The target is a guanylate cyclase from an unclassified Sulfurovum, possibly just one domain of the protein. Its site is formed mainly by two helical stretches, one near each end of the chain, with a short loop following the first.

Target sequence: MEKKEIFAKLATFGRKLLNKPALEEGMHLIADYAKEITQAQRSSIFLHDKAKKVLWTTLADSIDHIKIPDTKGIAGKTLRIQEEIVVNNPYADPDFLTTIDEQSGFVTKNIVSVPIFDSSKKVIGVLQVLNKEGGFDANDVKFIKFFVHYISTYLELASIYGERL

Starting binder, a 74-residue minibinder: QRFFSNNSSLFRRLLRKQALAFAAFFFDLDPDEVFKFDSKTMKKVFKLFMRYVRAGDNEEELEEILEEFEAALQ

The predicted pose of the binder on its target:
């Protein structure tokens, strides 16, 4: 996707966030725009619950949260190393959790996994995009790194005022 | 409650950081260079970013904002 088109789409995205969605609605919106702009098949945003030591996310059509231990999976590794990770062969990666694919029927082929930092440089979550035809390129990684920084202000403010969870 | 409370100093700081990240990405600036903006450039960038956030899908406004960003960052 060209930068002019991204510029326009992020304006629409920002307008939707100004309507003050509940945290889970905002998480879905973030994931949808990350997926659309990178042309990935899926996107997941995990928030870190440090007290419970879990990373959690929601599915668009589910009332249940998916929770994983904050030490497990590519998301847990991303949280730990605090750097982006590109995985081009997930089933060969010892950190990849195959159980999520088995439960959903989705076959993960490639991943970009990026930490989300708050304004104090503390990691507060992980954004993942999954399965781009031909693989994710350097421009996709550059966009996702920008995008997590861009949406981190929403997540930080929602966390401060987000008793809705 | 409105997510973006108008007079919060925290809100303005977070939006300023968001505006800098935005400018660096769309105009291919070194992230270290955006932290060196003087106060006049920073004011222009922030005002343009606030117009951008409020523009939604207004294509004419978005084109004007893009042109003004380019001019401010030269």
């Amino acid at each position: 996707m060209e930068k002019k088109e991204i510029f326009a789409k992020l304006a629409t995205f920002g307008r939707k966030l100004l309507n003050k969605p509940a945290l889970e609605e905002g998480m879905h919106l973030i994931a949808d725009y990350a997926k659309e702009i990178t042309q990935a098949q899926r996107s997941s945003i995990f928030l870190h619950d440090k007290a419970k030591k879990v990373l959690w996310t929601t599915l668009a059509d589910s009332i249940d949260h998916i929770k994983i231990p904050d030490t497990k999976g590519i998301a847990g590794k991303t949280l730990r190393i605090q750097e982006e990770i590109v995985v081009n062969n997930p089933y060969a990666d010892p950190d990849f959790l195959t159980t999520i694919d088995e439960q959903s029927g989705f076959v993960t082929k490639n991943i970009v996994s990026v930490p989300i930092f708050d304004s104090s440089k503390k990691v507060i979550g992980v954004l993942q995009v999954l399965n781009k035809e031909g693989g994710f390129d350097a421009n996709d990684v550059k966009f996702i790194k920008f995008f997590v920084h861009y949406i981190s202000t929403y997540l930080e403010l929602a966390s401060i005022y987000g008793e809705r969870l | 409650q409105r997510f973006f409370s108008n007079n919060s100093s925290l809100f303005r700081r977070l939006l300023r950081k968001q505006a800098l990240a935005f400018a660096a990405f769309f105009f291919d600036l070194d992230p270290d260079e955006v932290f060196k903006f003087d106060s006049k450039t920073m004011k222009k960038v922030f005002k343009l970013f606030m117009r951008y956030v409020r523009a939604g899908d207004n294509e004419e406004e978005l084109e004007e904002i893009l042109e003004e960003f380019e001019a401010a960052l030269q």

All structures and binding outcomes here were computed, and none was measured. Each variant was made from the template, meaning the best design up to that point, and compared with it. Mutations always refer to the binder.

## Gln1Asn + Lys17Glu + Asp28Ile

The predicted effect of Gln1Asn + Lys17Glu + Asp28Ile on binding was strongly unfavorable. Binder Gln1 and Lys17 had only grazed the target, whereas Asp28 formed salt bridges with target Lys3 and Lys142. Losing that charge is a plausible cause, but the mutations came together and the variant had no reliable pose to inspect.

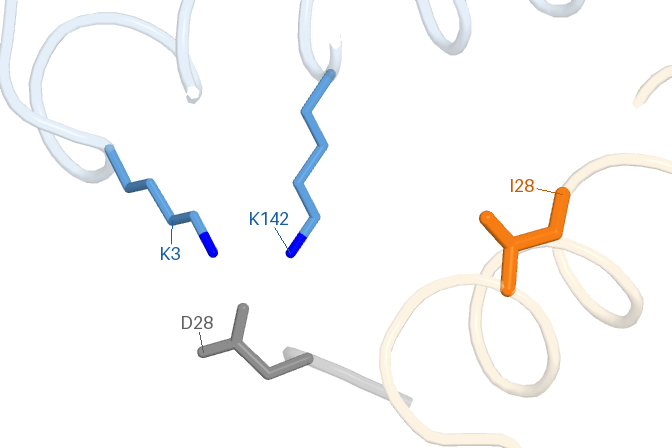
Asp28Ile, laid onto the earlier pose by target Lys3 and Lys142, with the old side chain gray, the new one orange and target residues blue. Here and below, any dashes link polar atoms that lie close in one sampled model; the discussion ignores those that don't recur across predictions.

## Leu62Phe

Following Leu62Phe, the modelled complex was far less stable. The leucine, in the binder's fourth helix, had packed against target Phe7, Ala8 and Ala11. A rigid ring may be too bulky so close to that helix, though the variant could not be placed with confidence.

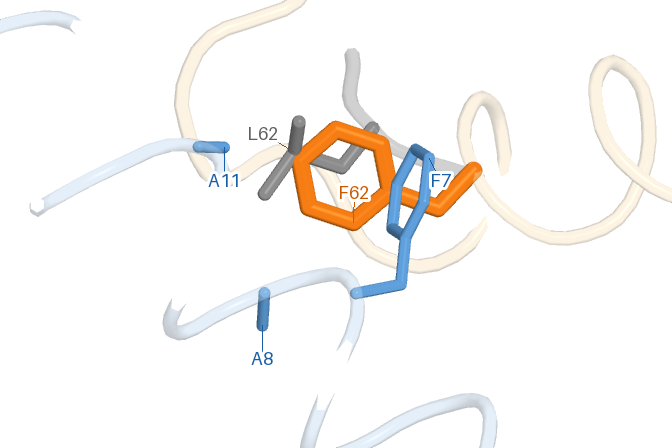
Leu62Phe with target Phe7, Ala8 and Ala11.

## Ala21Val

With Ala21Val, predicted binding improved, and this variant became the template. The alanine, in the binder's first helix, had reached only target His149. Valine also met Phe146 and Tyr150, presumably filling space among the three rings. The pose shifted too, bringing binder Phe3 onto target Pro21 and binder Leu10 onto target Tyr161.

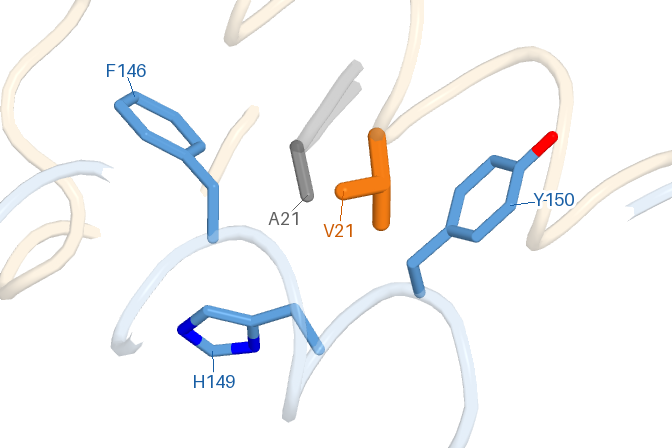
Ala21Val with target Phe146, His149 and Tyr150.

## Arg13Leu

Arg13Leu sharply reduced predicted binding relative to the template. This first-helix arginine had made a hydrogen bond to target Ser119 and a salt bridge with Glu156. Leucine can do neither and found no lasting contact, suggesting that a hydrophobic group was a poor match for this polar patch.

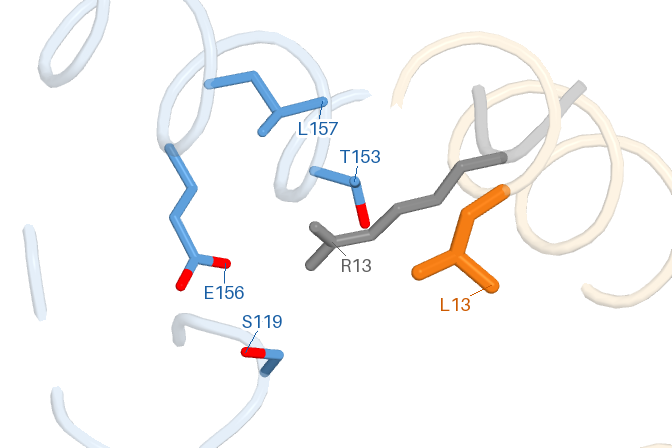
Arg13Leu with target Ser119, Thr153, Glu156 and Leu157.

## Phe35Tyr

For Phe35Tyr, the computed verdict was unfavorable. The phenylalanine, in the binder's second helix, had rested on target Phe146 and His149, and tyrosine kept no consistent contact. Its hydroxyl may have been hard to accommodate against those rings.

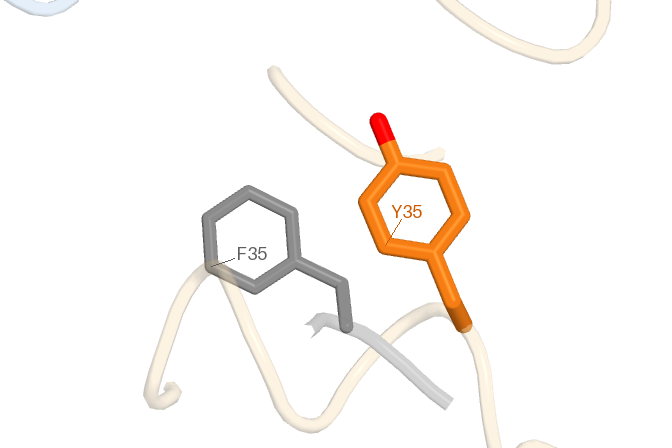
Phe35Tyr, with the old binder laid onto the new pose and no target residue near enough to draw.

## Phe25Leu

After Phe25Leu, the complex was predicted to be much less stable, and no trustworthy pose emerged. Binder Phe25 had bridged both target helices, touching Ile6, Phe7 and Leu10 on one and Phe143 and Phe146 on the other. Leucine is hydrophobic too, but probably lacks the size and flat face to span them.

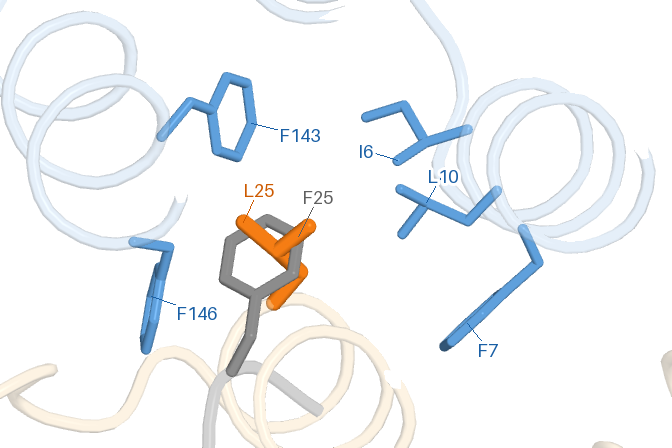
Phe25Leu with target Ile6, Phe7, Leu10, Phe143 and Phe146.

## Phe11Tyr

As for Phe11Tyr, predicted binding was essentially unaffected, so the template stayed. The first-helix phenylalanine had lain against target Leu18 and Lys20, and tyrosine retained Leu18. There was presumably room for a hydroxyl here, but no benefit from one.

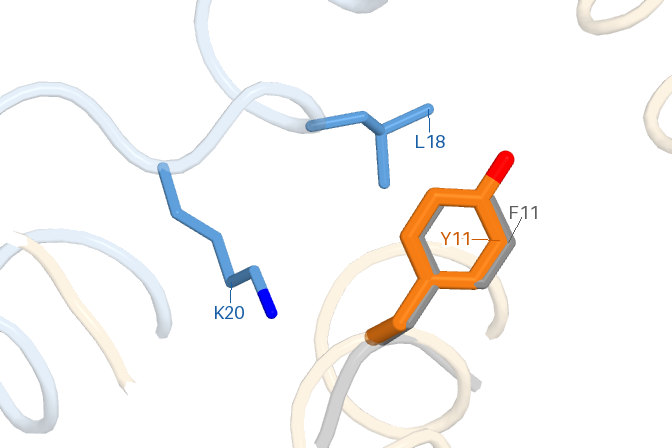
Phe11Tyr with target Leu18 and Lys20.

## Arg2Gly + Leu15Ala + Val21Pro

Arg2Gly + Leu15Ala + Val21Pro did almost nothing to predicted binding and was not carried forward. Binder position 2 remained marginal, Ala15 lost the leucine's contact with target Leu18, and Pro21 kept only target His149. In the shifted pose, binder Phe4 picked up target Leu18 and binder Lys17 formed new hydrogen bonds, which may have offset the losses.

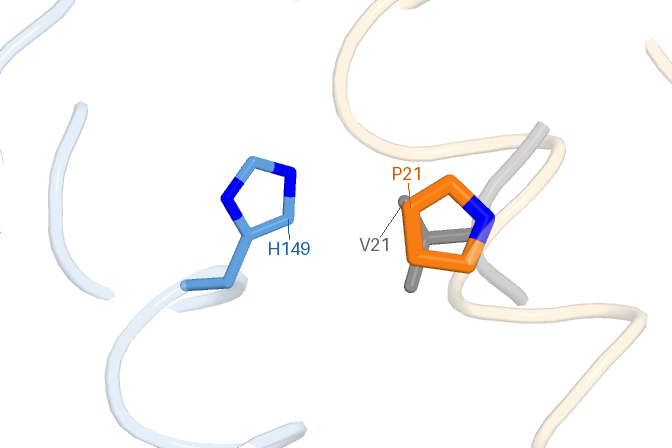
Val21Pro by target His149, with the old binder laid onto the new pose.

## Phe3Glu + Arg13Leu

Phe3Glu + Arg13Leu was predicted to be highly unfavorable. From the binder's opening loop, Phe3 had covered target Lys20, Pro21, Tyr154, Leu157, Ala158 and Tyr161. Glutamate merely brushed Tyr161, and the pose moved. A charge seems ill suited to that largely hydrophobic surface, but Arg13Leu again lost its polar contacts and had been very costly alone.

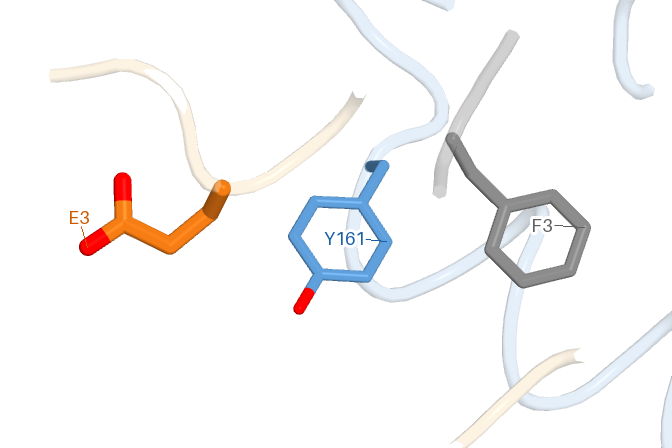
Phe3Glu by target Tyr161, with the old binder laid onto the new pose.

## Gly56Ala

Following Gly56Ala, the modelled complex was about equally stable, and the template was kept. This loop glycine had scarcely reached target Arg15. Alanine packed against Thr12 and Arg15, and binder Asp57 gained a salt bridge to that arginine. Contacts lost from the binder's opening loop may have cancelled the gain.

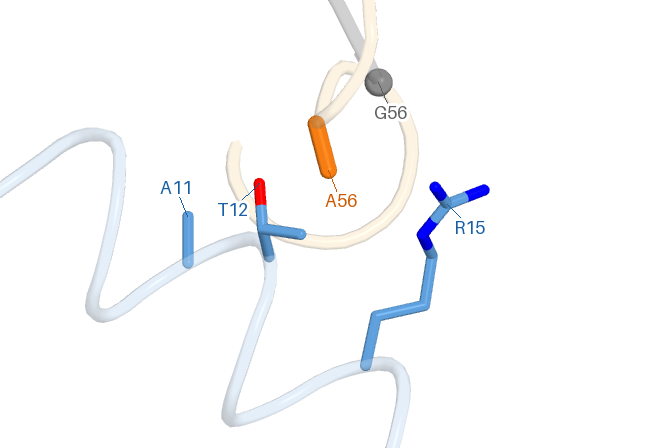
Gly56Ala with target Ala11, Thr12 and Arg15.

## Gln18Glu

With Gln18Glu, predicted binding suffered badly. The first-helix glutamine had hydrogen-bonded to the backbone of target Gly14 and packed against Gly14, Leu18 and Tyr150. In a shifted pose, glutamate kept Tyr150 and bonded to Thr153 instead. The likely problem was placing a charge in a mostly nonpolar spot.

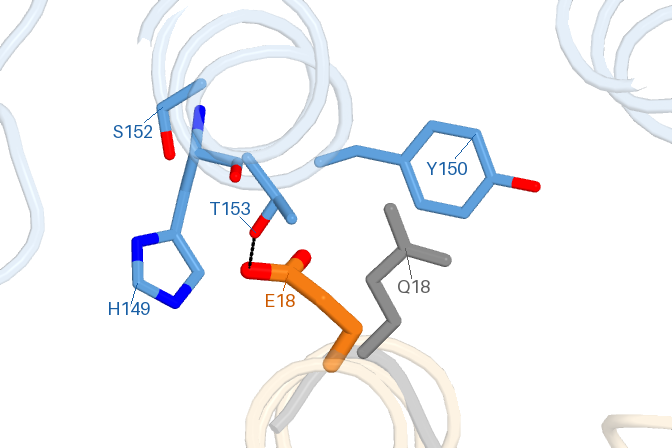
Gln18Glu with target His149, Tyr150, Ser152 and Thr153, the old binder laid onto the new pose.

## Phe26Leu + Tyr52His

Phe26Leu + Tyr52His reduced predicted binding. Binder Leu26 kept the contact with target Phe7 and added a backbone hydrogen bond to target Lys3. In the binder's third helix, His52 still bonded to the target backbone and packed against Phe7 and Ala11, much as tyrosine had. These contacts do not explain the decline, and neither mutation can be singled out.

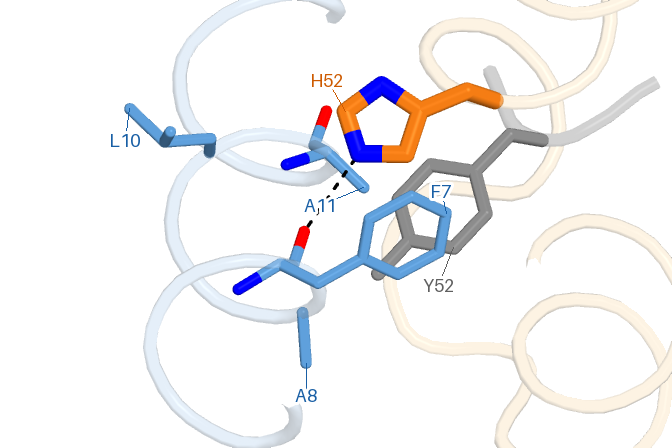
Tyr52His with target Phe7, Ala8, Leu10 and Ala11.

## Gln18Met + Gly56Ser

The prediction for Gln18Met + Gly56Ser was favorable, and both mutations entered the template. Methionine gave up the glutamine's hydrogen bond but kept its packing and added target Leu17, while binder Ser56 hydrogen-bonded to target Arg15. Together with the glutamate result, this suggests that position 18 prefers an uncharged side chain, although the serine may share the credit.

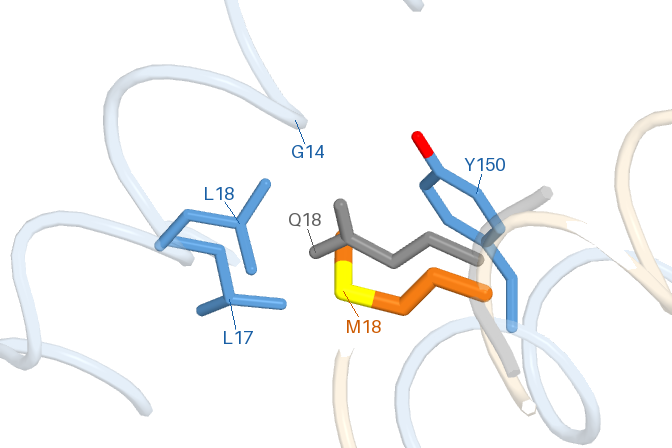
Gln18Met with target Gly14, Leu17, Leu18 and Tyr150.

## Arg2Ser + Leu14Val + Pro31Ile

After Arg2Ser + Leu14Val + Pro31Ile, the computed complex was more stable, making this the new template. Where binder Arg2 had lacked a steady partner, serine bonded to the backbone of target Lys20 and touched Ala22. Binder Val14 kept target Thr153 and Tyr154 but lost Leu18. Ile31, in the binder's second helix, held only target His149, losing Lys142, Lys145 and Phe146. Binder Phe4 gained target Tyr154 and Ala158, so a better-seated opening loop may explain the improvement, but no mutation was isolated.

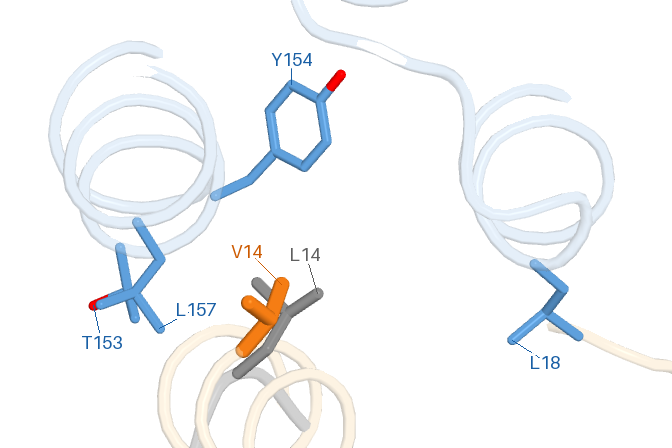
Leu14Val with target Leu18, Thr153, Tyr154 and Leu157.

## Leu10Lys + Arg13Asp

With Leu10Lys + Arg13Asp, predicted binding was little changed, and the template stood. Binder Lys10 kept the leucine's contact with target Leu157 but lost Tyr161. Binder Arg13 had by now lost its polar partners, and aspartate likewise only skimmed target Thr153. That may be why this replacement was tolerated when leucine had not been.

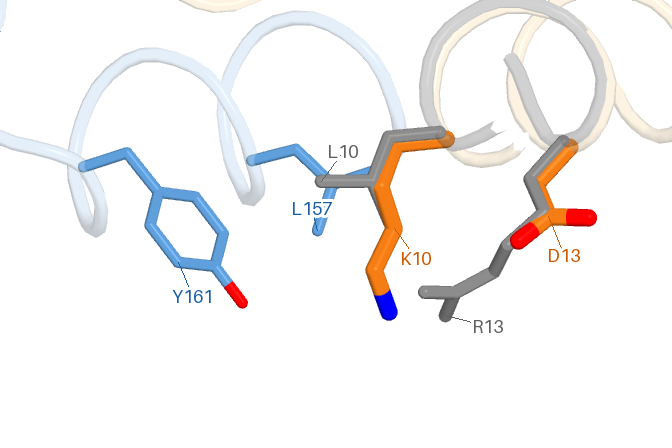
Leu10Lys + Arg13Asp with target Leu157 and Tyr161.

## Val21Arg + Tyr52Arg

Val21Arg + Tyr52Arg greatly reduced predicted binding. Binder Arg21 hydrogen-bonded to target His149, Ser152 and Thr153 but lost Phe146. Binder Arg52 made no stable contact, forfeiting the tyrosine's backbone hydrogen bonds and its packing against target Phe7, Leu10 and Ala11. The new polar bonds apparently could not repay the lost packing, though either mutation could be responsible.

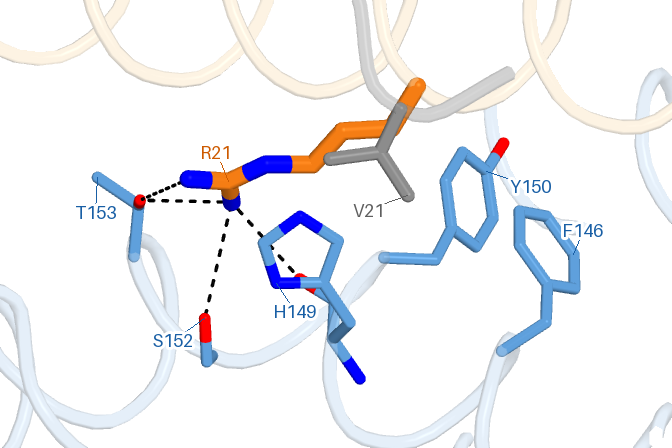
Val21Arg with target Phe146, His149, Tyr150, Ser152 and Thr153.

## What the target wants

The best design carried Arg2Ser + Leu14Val + Gln18Met + Ala21Val + Pro31Ile + Gly56Ser. It had a confidently modelled interface and was predicted to bind far better than the start.

Final binder: QSFFSNNSSLFRRVLRKMALVFAAFFFDLDIDEVFKFDSKTMKKVFKLFMRYVRASDNEEELEEILEEFEAALQ

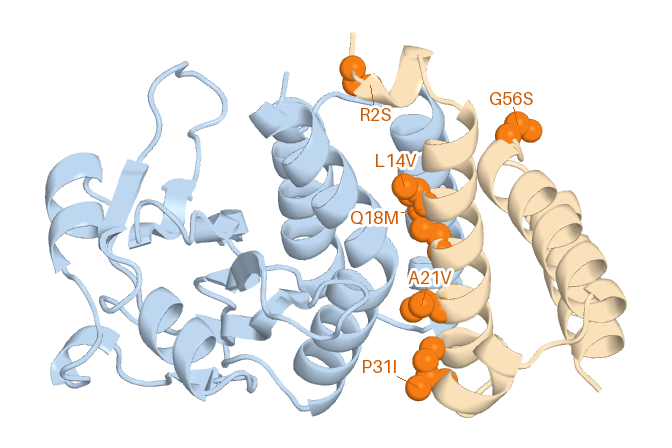
The final complex, with the target pale blue, the binder pale orange and side chains that differ from the start as orange spheres.

The predictions favor a hydrophobic first helix lying along both target helices. Binder position 25 wants a large aromatic against target Phe143 and Phe146, position 21 a compact nonpolar residue such as valine against Phe146, His149 and Tyr150, and position 18 an uncharged chain such as methionine between Leu17 and Tyr150. Of the mutations retained, only Ala21Val was shown to help on its own.

Around that core, the favored design covered target Phe7 with binder Phe22, Phe26, Tyr52 and Leu62, and laid binder Phe3 and Phe4 on the hydrophobic stretch from target Tyr154 to Leu165. Polar contacts lined the rim, including binder Ser2 with the backbone of target Lys20 and binder Asp28 with target Lys3.

The predictions argue against shrinking position 25, enlarging 62, adding a hydroxyl at 35, charging 18, or putting leucine at 13 while its arginine has polar partners. Charges at 3, 21 and 52 and loss of the acid at 28 also look risky, although these were tried only in combination.